The target is the D-alanyl-D-alanine dipeptidase of Enterobacteriaceae. The site lies in its N-terminal portion, where a short strand, two helical stretches and neighboring loops form a surface of mixed nonpolar and charged side chains.

Target sequence: MSDTTELVDLAVIFPDLEIELKYACADNITGKAIYQQARCLLHKDAITALAKSISIAQLSGLQLVIYDAYRPQQAQAMLWQACPDPQYVVDVTVGSNHSRGTAIDLTLRDKHGNILDMGAGFDEMHERSHAYHPSVPPAAQRNRLLLNAIMTGGGFVGISSEWWHFELP

The starting design is a 67-residue minibinder: QPDYEYSDDEAIDLLEAFIRYAKVYPVVPGVDFASMSDEEIERYLLANPEKFPPRMQRILRRIAEMQ

Structure prediction before any mutation:
Amino acid sequence: MSDTTELVDLAVIFPDLEIELKYACADNITGKAIYQQARCLLHKDAITALAKSISIAQLSGLQLVIYDAYRPQQAQAMLWQACPDPQYVVDVTVGSNHSRGTAIDLTLRDKHGNILDMGAGFDEMHERSHAYHPSVPPAAQRNRLLLNAIMTGGGFVGISSEWWHFELP
Amino acid sequence: QPDYEYSDDEAIDLLEAFIRYAKVYPVVPGVDFASMSDEEIERYLLANPEKFPPRMQRILRRIAEMQ
């Protein structure tokens, strides 16, 4: 059975959702585009949760910006080869929630068009990327709290090692 | 990615996901999808494809051709 069964293209469901897939261009930890066909796919069971998170963000004048979602096993293997650190990249033999279509990496954009400062970049393999790291400045701490509240309000859960990563429980 | 060709199974999964979404959020002004059955929503979507964005219209046309 294919791992892509039950995955849906978010751009079809959410035409106004901002999608900026980082692994579809060279701006990522591998230094190259690793997606052949850049589609933002997510498991169909996550759609209502994502819709709720979109709505909650809008109540605060914020928009979601999707950096990654479904990640094919080949792409997961390339990330592991580039960064074989289980703190940040799941070994392909264990399986990643991204490769199951149940995880999403994202940030927030305000009503003025500015990406909120999160205190560390997406895919920054550094301890400041941990969700509650004490060295993150207060303004970025508040922005991370907003992202967490928005995503958990929709039904996702975050992880401790990556401020940008949320997944279905 | 523009012009991706969805398989029949992908189109069906997209329709199912869209129906779930439409029950929670207003996708057509003045239409209360939450009060409708899944089958009633599907019939509405197939009868009114022009009310939806272009990628969704392609999905709906593909679904209609299966029937």

All structures and binding effects here are computed estimates, and none has been tested by experiment. Each mutant is made from and compared with the incumbent, meaning the best design so far. Edits always refer to the binder.

The first mutant combines E16R and Y25D. E16, on the binder's first helix, forms a salt bridge with target K44, while Y25, in the following loop, lies against target A51, K52 and S55 and hydrogen-bonds to the K52 backbone. The pair is predicted to destabilize the complex, and the binder can no longer be placed reliably. Arginine may repel the lysine, and aspartate may cover the target helix poorly, but the two effects cannot be separated.

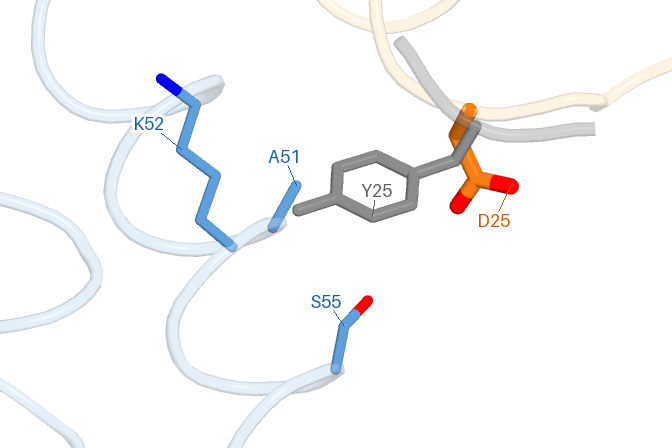
Y25D beside target A51, K52 and S55, with the old side chain in gray, the new one in orange and target residues in blue. Here and below, any dashes link polar atoms that lie close in one sampled model; the description keeps to bonds found in a majority of the models.

L14A shortens a first-helix leucine that sits among target V8, D9, V12 and I13. The calculation strongly disfavors it and gives no dependable binding geometry. Alanine suits a helix well, so the likely cost is the lost nonpolar contact: a methyl group cannot reach across this patch as leucine does.

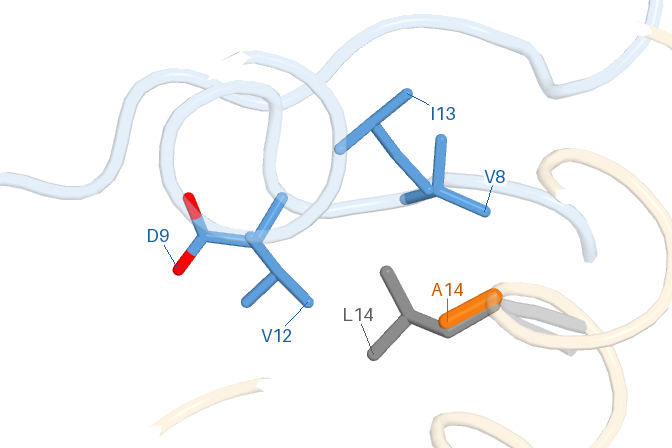
L14A, laid onto the incumbent's pose, with target V8, D9, V12 and I13.

Next come Y4W and R20W. Y4, in the binder's N-terminal loop, rests on target R39 and hydrogen-bonds to it, and R20, on the first helix, pairs with target D45. Together the edits are predicted to be very harmful, leaving the binding mode uncertain. Tryptophan has neither the tyrosine hydroxyl nor the arginine charge, so either polar contact could be the important loss.

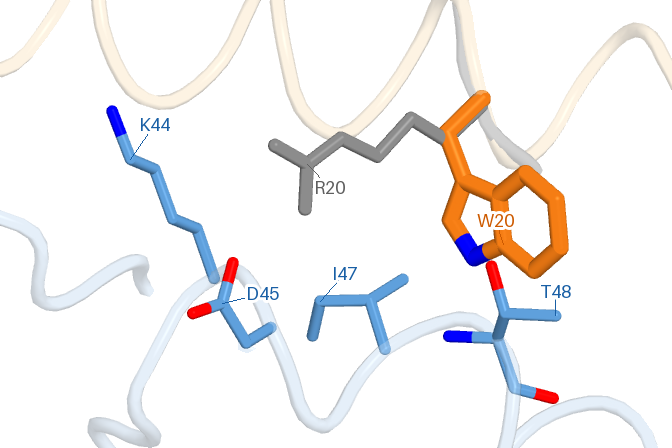
R20W, superimposed on the incumbent's pose, near target K44, D45, I47 and T48.

L14W enlarges the leucine facing target V8, D9, V12 and I13, while R55V replaces a third-helix arginine that leans on target V12. A large destabilization is predicted, with no trustworthy arrangement of the chains. The indole may be too bulky for the leucine's space, though a short, branched valine at position 55 could also contribute.

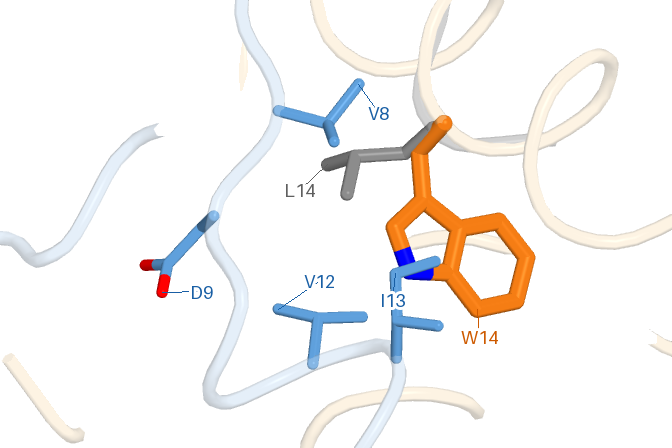
L14W, placed on the incumbent's pose, among target V8, D9, V12 and I13.

D13W and Y21A both alter the first helix. D13 makes a salt bridge with target K44 and a hydrogen bond to the backbone of target E6, and Y21 contacts target I13, F14 and A51. This mutant is predicted to stabilize the complex and becomes the incumbent, carrying both edits forward.

W13 now lies against target T5 and E6, and A21 touches target F14. Elsewhere on the binder, A17 reaches target I13, R20 hydrogen-bonds to the backbone of target K44, and V24 meets target A51. Perhaps removing the tyrosine lets the helix settle closer while tryptophan covers the edge of the site, but neither edit can be credited alone.

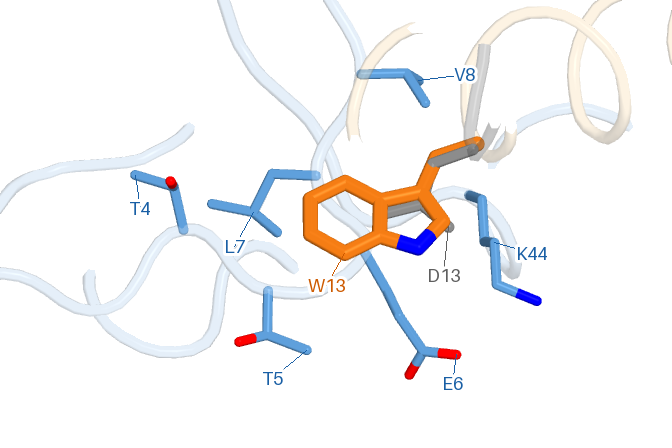
D13W with target T4, T5, E6, L7, V8 and K44.

On this background, L14V trims the leucine at the patch around target V8, V12 and I13, and R55H changes the arginine beside target V12. The combination is heavily disfavored by the calculation. V14 reaches only target V8, although H55 keeps its contact with target V12 and binder M56 gains one there. The hydrogen bonds from binder Y6 to target D9 and from R20 to target K44 disappear, as does the contact of A17 with target I13. Every replacement of L14 has now appeared in a much poorer mutant, which suggests a preference for leucine's shape, though only L14A isolates the position.

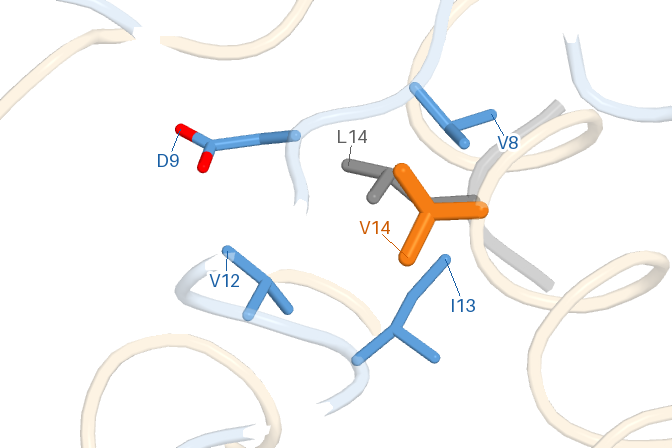
L14V facing target V8, D9, V12 and I13.

F18Y adds a hydroxyl to a first-helix ring that contacts target I13, and P53V replaces a loop proline that grazes target P15. These edits are predicted to destabilize the complex severely, and no reliable placement emerges. Burying a hydroxyl without a partner is one plausible cost, and a change in the loop's shape is another.

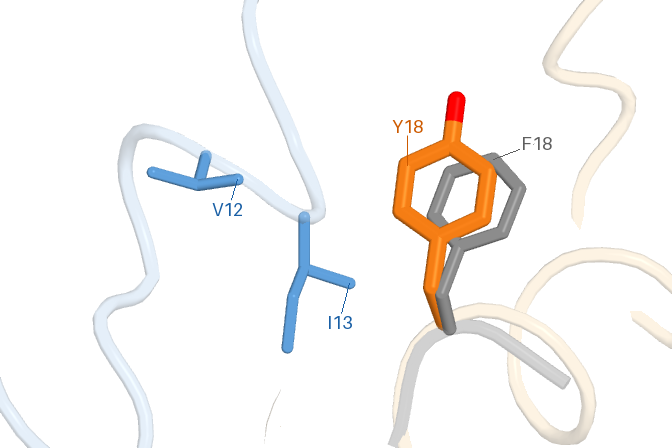
F18Y next to target V12 and I13.

W13S removes the ring lying over target T5 and E6, while M56V shortens a third-helix methionine in marginal contact with target V12. The calculation disfavors the pair. S13 hydrogen-bonds to the backbone of target T5 and V56 stays peripheral, but binder E10 loses its salt bridge with target R39. The new hydrogen bond may not repay the loss of that bridge and the tryptophan's broad surface.

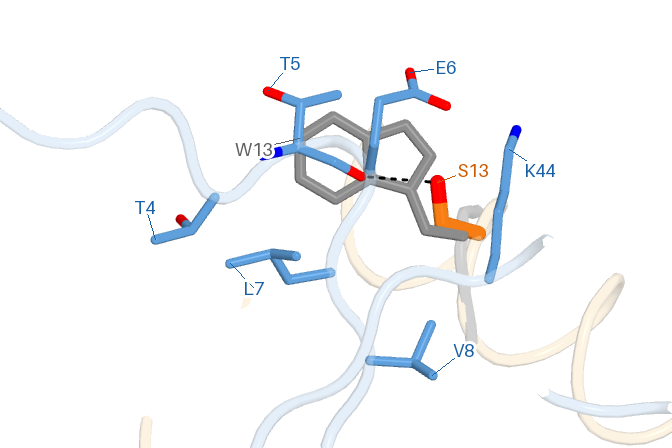
W13S alongside target T4, T5, E6, L7, V8 and K44.

Another mutant pairs W13L, at the same contact with target T5 and E6, with R55W, next to target V12. It is predicted to be very harmful. The binding geometry is too uncertain to assign contacts, so I can only suggest that leucine covers too little surface or that tryptophan crowds the third helix against the target.

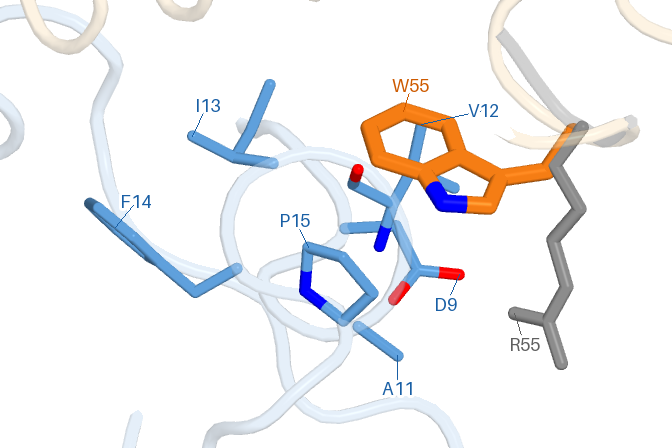
R55W, laid onto the incumbent's pose, with target D9, A11, V12, I13, F14 and P15.

R20Y and V24Y put tyrosines on successive turns of the first helix. R20 bonds to target D45 and the backbone of target K44, despite that lysine's nearby positive charge, and V24 touches target A51 and K52. The mutant is strongly disfavored by the calculation, with no convincing bound arrangement. It necessarily gives up the salt bridge, and two rings may also be too much for the gap between the helices.

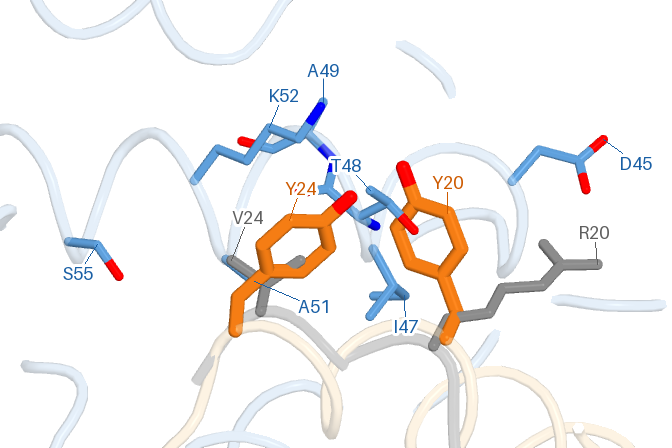
R20Y and V24Y, superimposed on the incumbent's pose, opposite target D45, I47, T48, A49, A51, K52 and S55.

R20Q neutralizes the same partner of target D45, and M56Y puts a ring where methionine skims target V12. The predicted result is a much less stable complex whose geometry is unresolved. Glutamine can donate hydrogen bonds but cannot form an ion pair, which may matter, although crowding by the tyrosine is also possible.

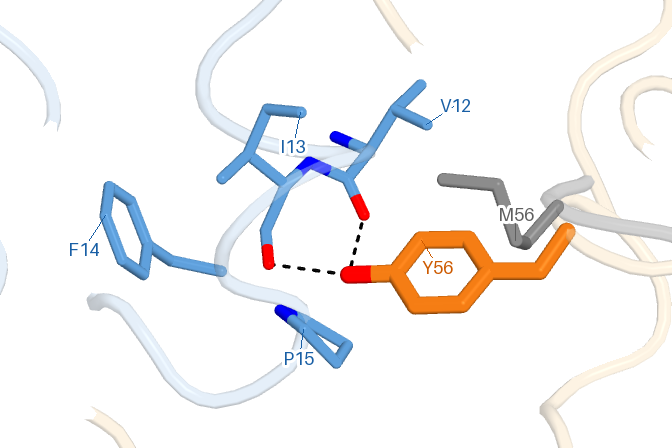
M56Y near target V12, I13, F14 and P15.

V24I adds a single carbon to the side chain touching target A51 and K52. The edit is predicted to be harmful. I24 keeps those neighbors and adds target T48, but the salt bridges from binder E16 to target K44 and from R20 to target D45 both break. The extra bulk may shift the helix, so that a local gain costs more elsewhere.

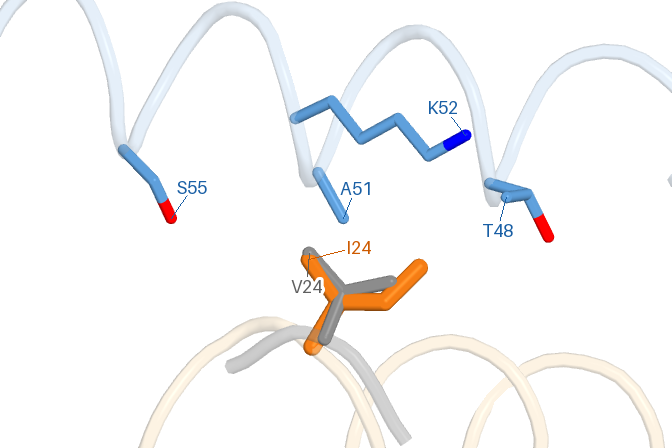
V24I against target T48, A51, K52 and S55.

R20H changes only the arginine that engages target D45 and the K44 backbone. It is predicted to destabilize the complex. Histidine merely brushes target T48, and binder A17 loses touch with target I13. This single edit agrees with the earlier tryptophan, tyrosine and glutamine mutants in suggesting that position 20 needs both length and positive charge.

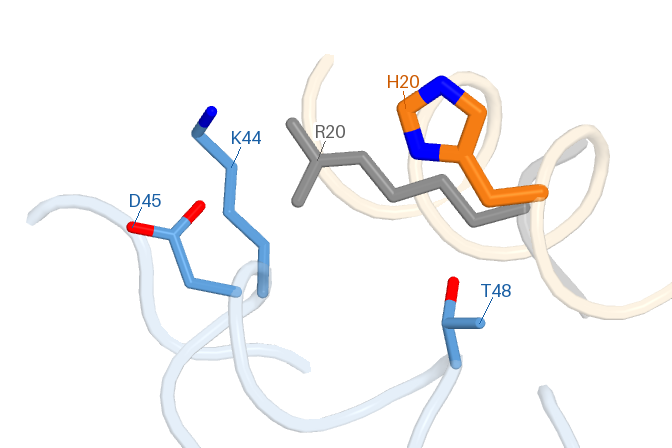
R20H with target K44, D45 and T48.

Y25L changes the loop residue just beyond the first helix. In the incumbent, this tyrosine contacts target I54 and hydrogen-bonds to target Q58. The calculation strongly favors the edit, and the mutant becomes the incumbent. L25 nestles among target F14, A51, I54 and S55, probably fitting this largely nonpolar surface well enough to outweigh the lost hydrogen bond. That reading also fits the poorer showing of the mutant with aspartate here.

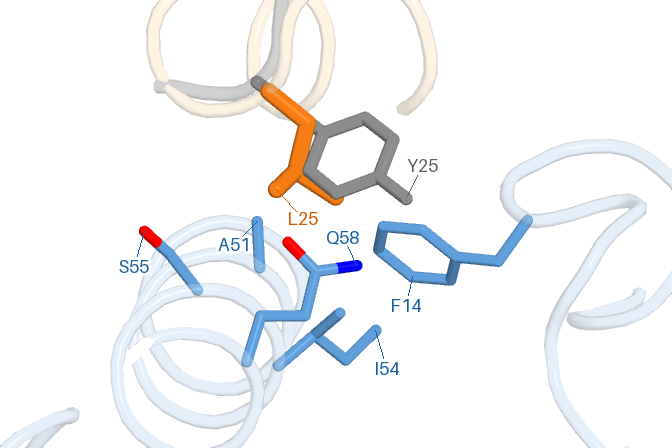
Y25L among target F14, A51, I54, S55 and Q58.

R55E reverses the charge of the third-helix arginine, which now forms a salt bridge with target D9 as well as touching target V12. Predicted stability falls sharply, and the binder has no well-defined position. Repulsion between glutamate and target D9 is a likely cause. The valine, histidine and tryptophan mutants also point toward arginine here, although each carried a second edit.

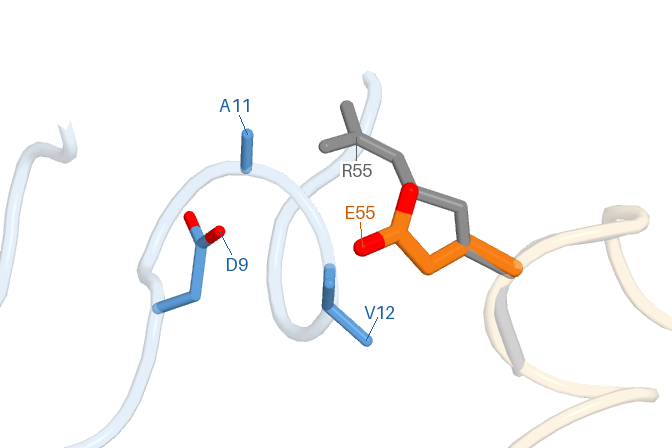
R55E, placed on the incumbent's pose, beside target D9, A11 and V12.

P53S replaces the loop proline now resting on target P15, and I59V shortens a third-helix residue at the fringe of target V12. The pair is predicted to be helpful, so both edits join the incumbent. S53 still meets target P15, V59 remains peripheral, and binder R55 loses its salt bridge with target D9. These contacts do not explain the gain.

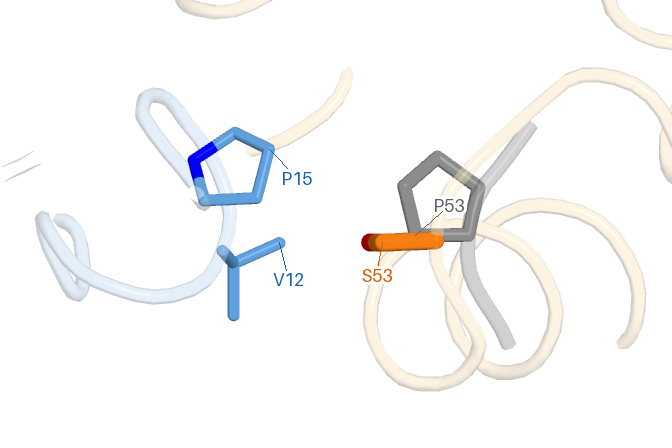
P53S near target V12 and P15.

V59D puts a carboxylate in place of that valine, which only just reaches target V12. The calculation disfavors it by a wide margin and yields no reliable complex. Since the original contact is so light, the charge may be disturbing the binder's own packing, and aspartate is also a poor helix former.

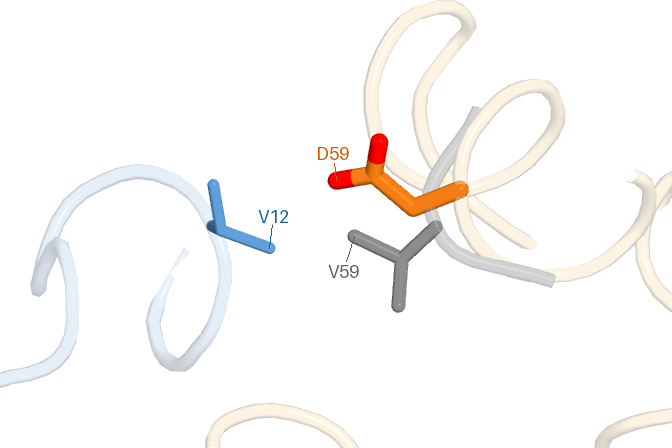
V59D, laid onto the incumbent's pose, with target V12.

A17M lengthens a first-helix alanine enclosed by target V8, I13 and I47. It is predicted to be harmful. M17 touches target V8, I13 and K44, but binder L14 loses contact with target V8 and I13, and E16 loses its salt bridge with target K44. Methionine seems to displace its neighbors where alanine lets the helix lie close.

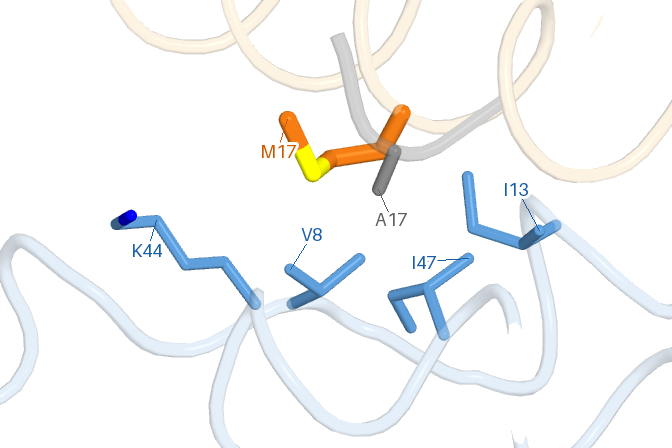
A17M amid target V8, I13, K44 and I47.

The best design overall carries D13W, Y21A, Y25L, P53S and I59V. Its interface is modeled with confidence, and its complex is predicted to be far more stable than that of the starting design.

Final sequence: QPDYEYSDDEAIWLLEAFIRAAKVLPVVPGVDFASMSDEEIERYLLANPEKFSPRMQRVLRRIAEMQ

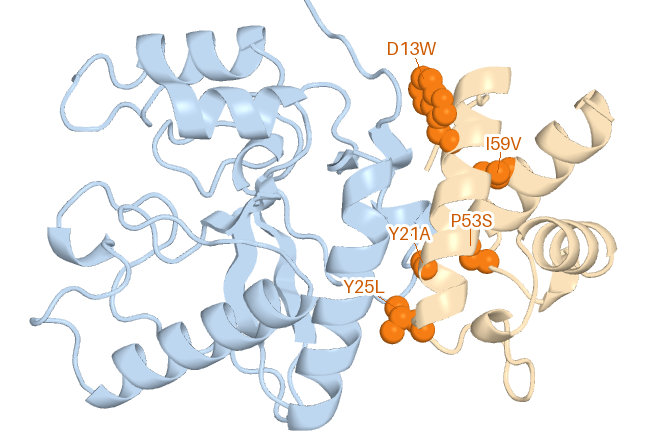
The whole final complex, with the target in pale blue, the binder in pale orange and side chains that differ from the start as orange spheres.

For this target, the predictions favor a helix laid closely over the nonpolar surface running from target V8, V12, I13 and F14 to I47, A51 and I54. The clearest preferences on the binder are for leucine at 14 and 25 and for compact side chains between them, alanine at 17 and valine at 24. Tryptophan at 13, phenylalanine at 18 and alanine at 21 belong to the favored arrangement too, as do serine at 53 and valine at 59, but their support comes mainly from paired edits.

Around that core, the favored design matches the target's charges: binder Y4 and E10 meet target R39, E16 meets target K44, and R20 meets target D45. Arginine is also preferred at 55, against target A11 and V12, even without a lasting salt bridge. The calculations argue against acidic residues at 55 or 59, resizing L14, replacing R20, and adding bulk at 17 or 24, where new contacts come at the expense of existing ones along the helix.